# Substitutions in a minibinder against a Parabacteroides sensory transduction regulator

The target was a sensory transduction regulator from Parabacteroides, or possibly one domain of it. Its site was a face of β-strands and neighboring loops, with aromatic, aliphatic and charged side chains.

Target sequence: MCYIMKTIQLTINEALQNAGFRFVHDQESEVFYFTMQEGNVEYTMMLGYDEEQSLIRCFSRIPVNVPEHKVIDILTAINIFNSKELFGTMFLNEERNTLFVRTYANVDDGAINEAVIWGLIQPCMQMMKNYYVPIMKIIYSEMIISN

Starting binder, a helical protein of 94 residues: MSDEEKAAKLLAEIIKALLNGEELSEEQKEGIYYLAQKAGDEALEEVKKIFSIEEIEEAYEGVDDALASGNIDGDQYPILKAVLFRLLNKFKED

Predicted structure:
């Protein structure tokens, strides 16, 4: 007799539905997209899954590309930010100088539930909330200073 | 054409396409990355003059449909959501 095992995909779907989020599930890229709002800032959230490797990752993206002349400053800053974090990593994707926060979990023994999903989302959001303004200040230093 | 005029024109074209459920051109898709750099407050105020808040709300929700149908990709989605959210906030500042 086979157990009916809940997939990572189904667990994410149920967690987001139960929390009342509107989301887009892209089955080909294996990503769920949704947004979370904090004050006047909206954070795009992405939950990527890999059923074969039993892996879940949560991403959020800083919604501006880092200008080329700011890349070294941003890399220096995120190295400092990352040194303070236990559960997530901020990184720059070189293709378009796109900045992300990522958290992840391995679920090898089938211990997937909503708590695991929120355990990825919450630290990812907390890093975004902590570092969004400092990052924007570096990117737009002259504009921010003259305010 | 200034960066702000160019960004405003491009954003307006993208909003119209979203409202009509139309596929974005390749130039409009690439232009999303231009918006990430150049869509400042002046461009958003210009676009605010063209559309109602209800149209912007519809376009904002339409970004989800565009992603689901493959008309934009996962790199473009966060940019459009953020820009349209900033535009919605411009209506609330009054």
């Amino acid at each position: 007799m086979c157990y009916i095992m809940k997939t990572i995909q189904l667990t994410i779907n149920e967690a987001l539905q139960n929390a009342g989020f509107r989301f887009v599930h892209d089955q080909e890229s294996e990503v769920f997209y949704f947004t979370m709002q904090e004050g006047n800032v909206e954070y795009t959230m992405m939950l990527g899954y890999d059923e074969e490797q039993s892996l879940i990752r949560c991403f959020s993206r800083i919604p501006v590309n880092v200008p080329e002349h700011k890349v070294i400053d941003i890399l220096t800053a995120i190295n400092i930010f990352n040194s303070k974090e236990l559960f997530g990593t901020m990184f720059l994707n070189e293709e378009r100088n796109t900045l992300f926060v990522r958290t992840y979990a391995n679920v090898d023994d089938g211990a997937i539930n909503e708590a695991v999903i929120w355990g990825l989302i919450q630290p990812c959001m907390q890093m975004m909330k902590n570092y969004y303004v400092p990052i924007m200040k570096i990117i737009y230093s002259e504009m921010i200073i003259s305010n | 054409m200034s960066d702000e005029e160019k960004a405003a024109k491009l954003l307006a074209e993208i909003i119209k396409a979203l409202l009509n459920g139309e596929e974005l051109s390749e130039e409009q898709k690439e232009g999303i990355y231009y918006l990430a750099q150049k869509a400042g407050d002046e461009a958003l105020e210009e676009v605010k003059k063209i559309f109602s808040i209800e149209e912007i709300e519809e376009a904002y929700e339409g970004v989800d449909d565009a992603l689901a149908s493959g008309n934009i990709d996962g790199d473009q989605y966060p940019i459009l959501k953020a820009v349209l959210f900033r535009l919605l906030n411009k209506f609330k500042e009054d």

Binder helix 2 met the target's Asn65 and Arg96, helix 4 lay by its Arg22, Val24 and Glu42, and helix 5 crossed its Thr44 and Arg61. All structures and outcomes here were computed, with effects scored on predicted interfaces and never confirmed by experiment. Each round made substitutions in the baseline, the best binder so far.

## Round 1: Glu30→Met/Ala36→Val/Asn89→Gln

Glu30 formed a salt bridge with target Arg96, Ala36 grazed the target around Pro63, and Asn89 hydrogen-bonded to the backbone of target Asn40. The variant was far inferior by the score and could not be placed reliably. Methionine cannot form a salt bridge, and the longer glutamine may have overshot its partner.

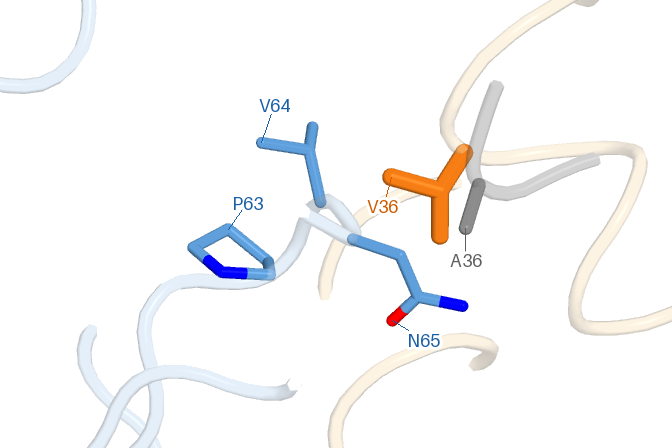
Ala36→Val is overlaid on the earlier pose near target Pro63, Val64 and Asn65, with the old side chain gray, the new one orange and target residues blue. In every panel, a dashed line is a polar contact in that particular model; the text goes by what most predictions agree on, which may be fewer bonds.

## Round 2: Asp75→Tyr/Pro78→Phe

In helix 5, Asp75 brushed target Arg61, while Pro78 rested on target Thr44 and Arg61. The score rated this pair far inferior, and its placement was uncertain. Two rigid rings may have been too much to fit against the strands.

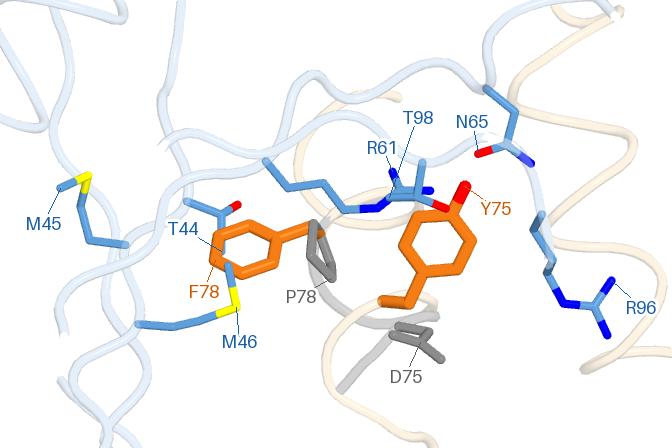
Pro78→Phe and Asp75→Tyr are overlaid on the earlier pose near target Thr44, Met46, Arg61 and Arg96.

## Round 3: Glu61→Tyr/Phe85→Leu

Glu61 held target Arg22 through a salt bridge and a backbone hydrogen bond. Phe85 covered target Gln37, Asn40, Val41 and Glu42. By the score the variant was far inferior, with no dependable binding mode. Losing either the charge or the broad ring could have been responsible.

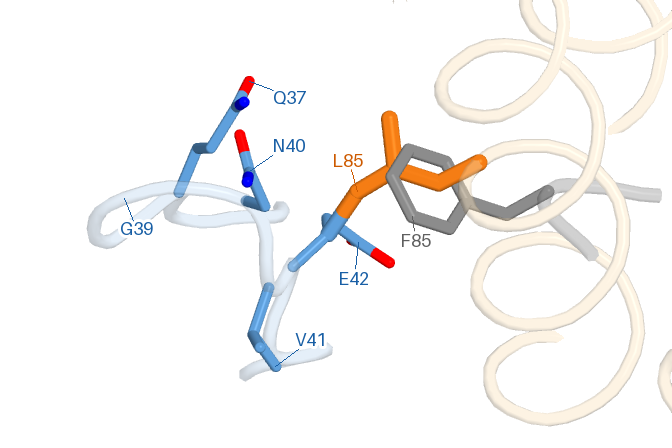
Phe85→Leu is shown with target Gln37, Asn40, Val41 and Glu42.

## Round 4: Tyr60→Arg

Tyr60, in helix 4, lay against target Glu42 and hydrogen-bonded to it. Arginine was superior by the score and entered the baseline.

Arg60 formed a salt bridge with Glu42, although binder Glu61 lost its bridge to target Arg22. The gain belonged to this single substitution, probably because arginine could still donate hydrogen bonds to the carboxylate while also complementing its charge.

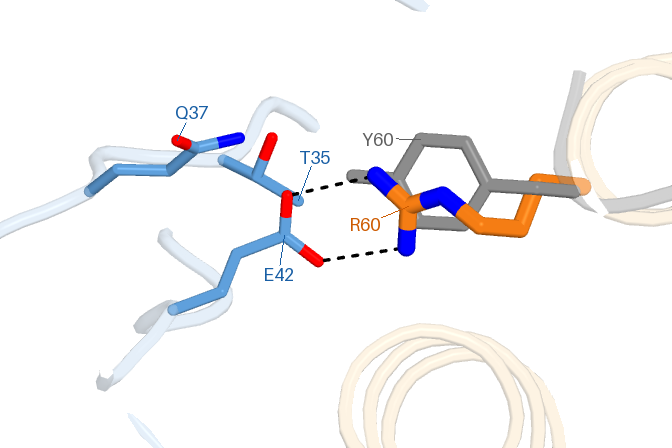
Tyr60→Arg is shown with target Thr35, Gln37 and Glu42.

## Round 5: Gln37→Asp/Glu61→Asp/Pro78→Met

Binder Gln37 hydrogen-bonded to the backbone of target Asn65, Glu61 now only skimmed target Arg22, and Pro78 sat on target Thr44 and Arg61. The combination scored as inferior and was dropped.

Asp37 hydrogen-bonded to Asn65, Asp61 paired with Arg22, and Met78 extended to target Met46 and Phe100. However, binder Ala36, Tyr77 and Ile79 lost packing against target Val64, Thr44 and Arg61, respectively. Those losses may have outweighed the new contacts.

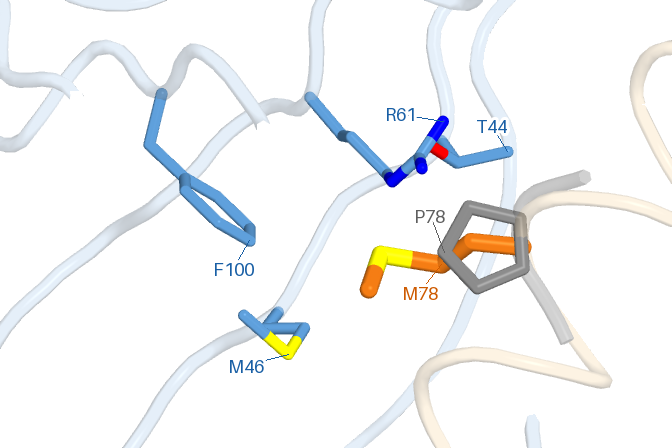
Pro78→Met is shown with target Thr44, Met46, Arg61 and Phe100.

## Round 6: Asp75→Asn/Tyr77→His

Asp75 lay at the edge of target Arg61, and Tyr77 leaned on target Tyr33 and Thr44. This variant was far inferior by the score, and the prediction found no convincing complex. The smaller, more polar histidine may have covered that patch poorly, though the lost charge at 75 could also have mattered.

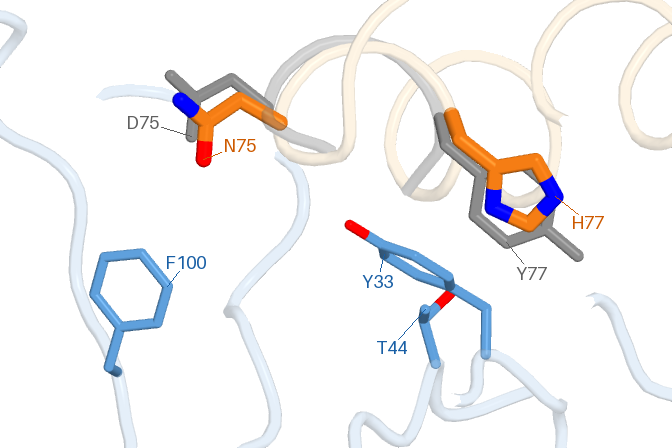
Asp75→Asn and Tyr77→His are overlaid on the earlier pose near target Tyr33, Thr44 and Phe100.

## Round 7: Glu61→Asp/Pro78→Met

These substitutions returned without Gln37→Asp, again replacing a faint contact with target Arg22 and proline's packing on target Thr44 and Arg61. The score judged them far inferior, and the binder's position was unresolved. Comparison with round 5 suggested that Asp37 had softened the loss there, for reasons the contacts left unclear.

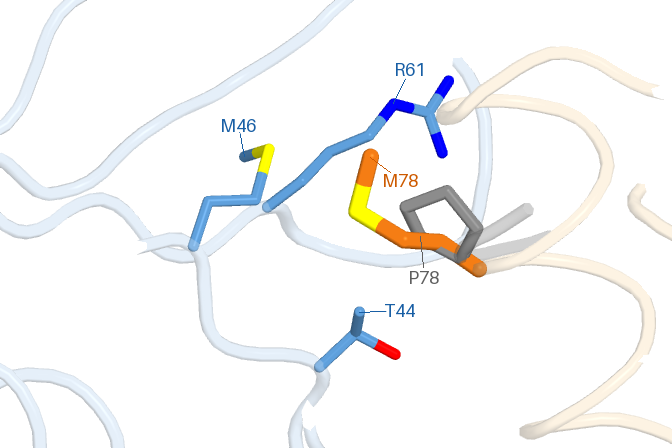
Pro78→Met is shown beside target Thr44, Met46 and Arg61.

## Round 8: Glu61→Lys/Gly74→Glu

Glu61 was marginally in touch with target Arg22, as was Gly74 with target Tyr33 and Met46. The pair proved far inferior by the score and gave no trustworthy arrangement. Lysine may have repelled Arg22, and glutamate may have brought a charge too near nonpolar surface.

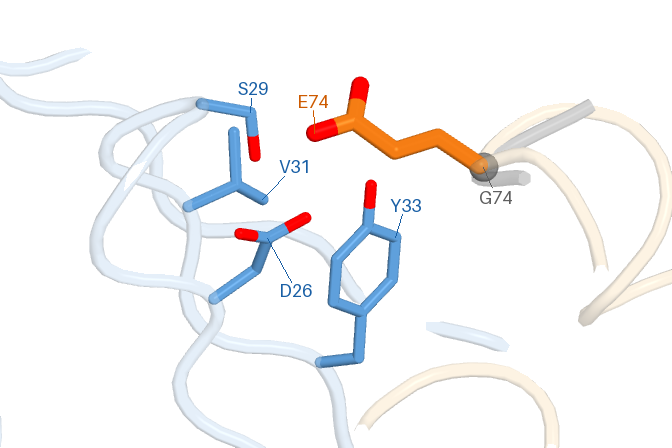
Gly74→Glu is overlaid on the earlier pose near target Asp26, Ser29, Val31 and Tyr33.

## Round 9: Lys81→Tyr

Lys81, in helix 5, made only glancing contact with target Thr35, Glu42 and Thr44. Tyrosine was far inferior by the score, leaving the complex ill-defined. A light contact could therefore still matter: perhaps lysine's charge suited Glu42, or the ring lacked room.

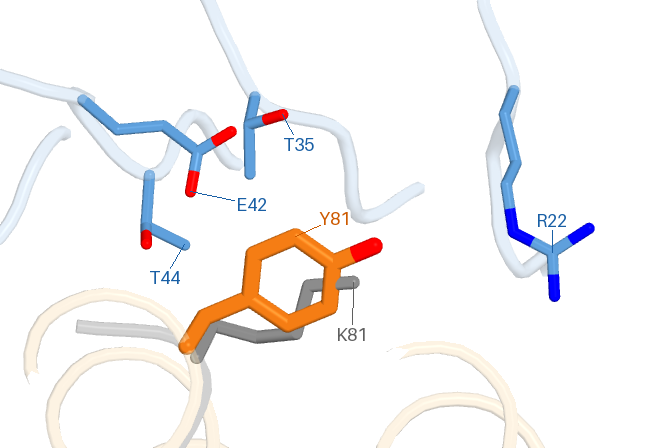
Lys81→Tyr is shown with target Arg22, Thr35, Glu42 and Thr44.

## Round 10: Arg60→Leu/Gly74→Asp/Pro78→Leu

Arg60 paired with target Glu42, Gly74 grazed target Tyr33 and Met46, and Pro78 contacted target Thr44 and Arg61. The score marked the trio as far inferior, with no credible placement. Leucine at 60 could offer Glu42 neither charge nor a side-chain hydrogen bond, one plausible cause among the three changes.

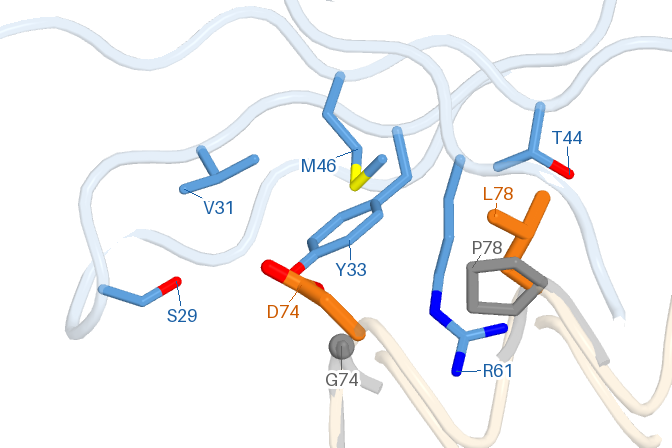
Pro78→Leu and Gly74→Asp are overlaid on the earlier pose near target Tyr33, Thr44, Met46 and Arg61.

## Round 11: Tyr77→Trp/Ala82→Thr

Tyr77 rested on target Tyr33 and Thr44, and Ala82 on target Pro63. Superior by the score, this variant became the baseline.

Trp77 kept both partners and spread onto target Phe34 and Thr35. Thr82 stayed against Pro63, and binder Glu61 regained its salt bridge with target Arg22. The larger indole ring plausibly covered the strands better, although neither substitution was tested alone.

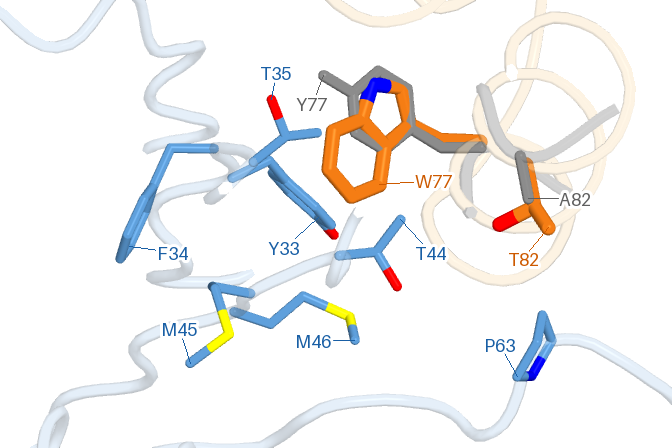
Tyr77→Trp and Ala82→Thr are shown with target Tyr33, Phe34, Thr35, Thr44 and Pro63.

## Round 12: Ala68→Val/Gly74→Tyr

Ala68 scarcely reached target Val24, and Gly74 lightly touched target Tyr33 and Met46. The result was inferior by the score and was set aside.

Val68 remained peripheral. Tyr74 settled against target Tyr33 and Phe100, and binder Asp75 gained a salt bridge and a backbone hydrogen bond with target Arg61. Binder Leu67, however, came away from Val24, suggesting that the added bulk shifted helix 4.

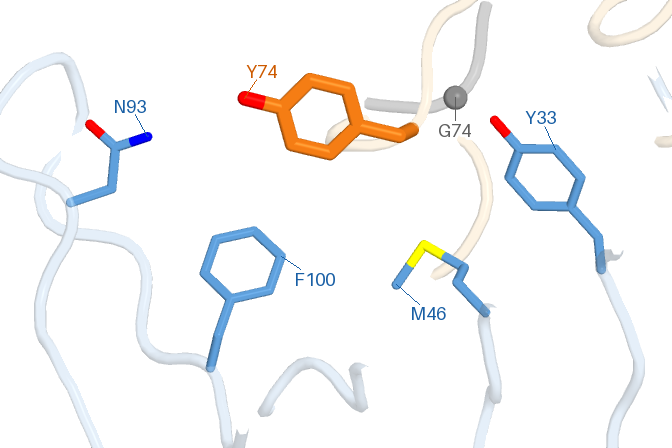
Gly74→Tyr is shown with target Tyr33, Met46, Asn93 and Phe100.

## Round 13: Lys9→Glu/Gly70→Lys

Neither Lys9 in helix 1 nor Gly70 in a loop touched the target consistently. The variant was far inferior by the score and had no well-defined docking position. The contacts offered no explanation.

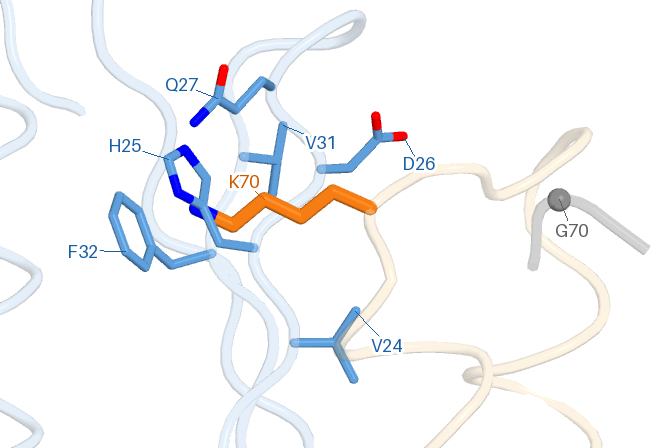
Gly70→Lys is overlaid on the earlier pose near target Val24, His25, Asp26 and Gln27.

## Round 14: Asp64→Ala/Gly74→Ala

Asp64 lay against target Val24, while Gly74 skirted target Tyr33 and Met46. These alanines were far inferior by the score, and the modelled complex was unreliable. Every replacement of Gly74 had accompanied a loss, hinting that glycine suited this spot, but each had come with other substitutions.

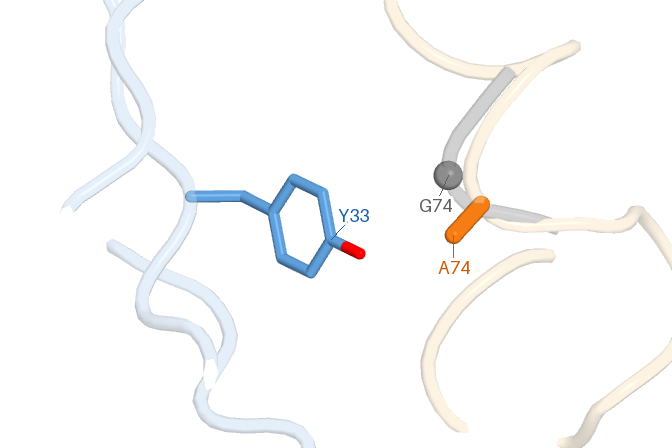
Gly74→Ala is overlaid on the earlier pose beside target Tyr33.

## Round 15: Ile79→Val/Phe85→Asn

Ile79 pressed on target Arg61, and Phe85 covered target Gln37 and the stretch from Asn40 to Glu42. The score found the pair far inferior, with the binder's placement in doubt. Both substitutions removed nonpolar surface, which probably loosened the packing of helix 5.

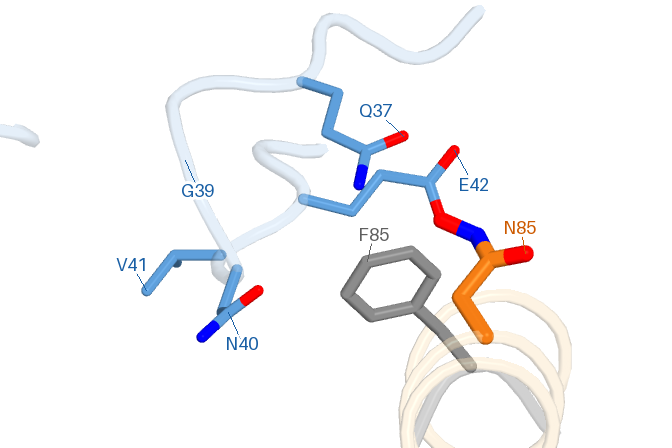
Phe85→Asn is shown with target Gln37, Asn40, Val41 and Glu42.

## Round 16: Gly70→Lys/Asp75→Leu/Pro78→Met

Gly70 had no lasting partner, Asp75 sat near the like-charged target Glu95, and Pro78 lay on target Thr44 and Arg61. Together the substitutions were superior by the score, and all three joined the baseline.

Lys70 formed salt bridges with target Asp26 and Glu28, and Leu75 packed against target Arg96 and Thr98. Met78 kept proline's partners and added target Met46, Ser60 and Phe100. Binder Glu61 lost its bridge to target Arg22, and Thr82 left target Pro63.

Relieved repulsion, new charge pairs and wider packing could all have helped. Lys70 and Met78 had each appeared in inferior variants, so their value probably depended on the accompanying residues.

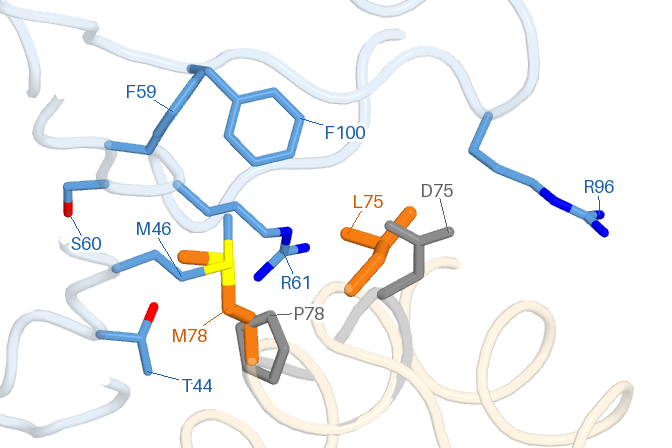
Pro78→Met and Asp75→Leu are shown with target Thr44, Met46, Arg61, Arg96 and Phe100.

## Round 17: Gln37→Asp/Asp41→Glu

Binder Gln37 now only brushed target Asn65, and Asp41 in helix 3 had no regular partner. The variant was about equal by the score, so the baseline stood. Asp37 remained marginal and Glu41 made no stable contact, consistent with the small effect.

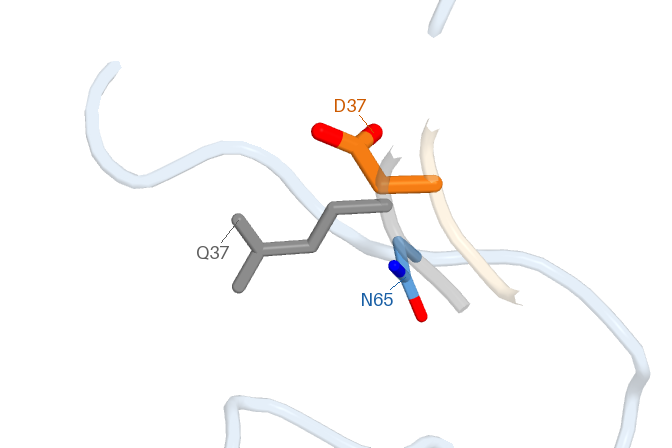
Gln37→Asp is shown with target Asn65.

## Round 18: Asp73→Thr

Asp73 sat in a loop without sustained target contact. Threonine left the score essentially level and was not kept. It found no partner either, which probably explained the tolerance.

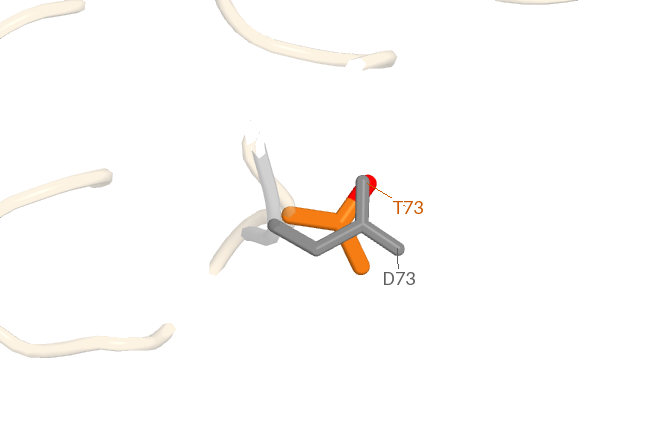
Asp73→Thr is shown with no target residue close enough to draw.

## The resulting design

The best design was that of round 16, carrying Tyr60→Arg/Gly70→Lys/Asp75→Leu/Tyr77→Trp/Pro78→Met/Ala82→Thr. It was far superior to the start by the score, and its interface was predicted with confidence.

Final sequence: MSDEEKAAKLLAEIIKALLNGEELSEEQKEGIYYLAQKAGDEALEEVKKIFSIEEIEEAREGVDDALASKNIDGLQWMILKTVLFRLLNKFKED

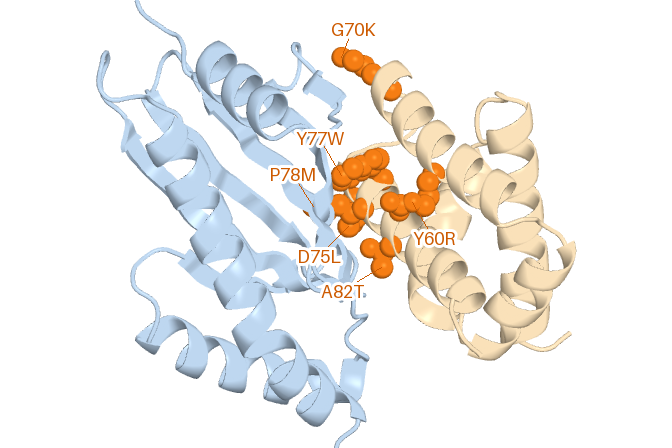
The final complex shows the target in pale blue, the binder in pale orange and the side chains that differ from the start as orange spheres.

## What the predictions favored for this target

The predictions favored broad nonpolar packing across the strands. Binder position 77 suited a large aromatic over target Tyr33, Phe34, Thr35 and Thr44. Flexible methionine at 78 reached target Met46 and Phe100, though it scored well only alongside Lys70 and Leu75 in the Trp77/Thr82 background. Binder Leu67 covered target Val24 and Tyr33, Ile79 met target Arg61, and Phe85 lay over target Gln37 and Asn40 to Glu42.

Around this core, they favored complementary charge: arginine at 60 for target Glu42, which was the only gain isolated to one substitution, and lysine at 70 for target Asp26 and Glu28. Target Arg96 was met by an acid at 30 and by packing from binder Tyr33 and Leu75, while Asn89 hydrogen-bonded to the backbone of target Asn40.

The clearest substitution to avoid was Lys81→Tyr. On evidence from combinations only, the predictions also disfavored replacing Gly74, shrinking the rings at 77 or 85, removing the charge at 30 or 60, and placing aromatics at both 75 and 78. New contacts were best judged together with those lost elsewhere.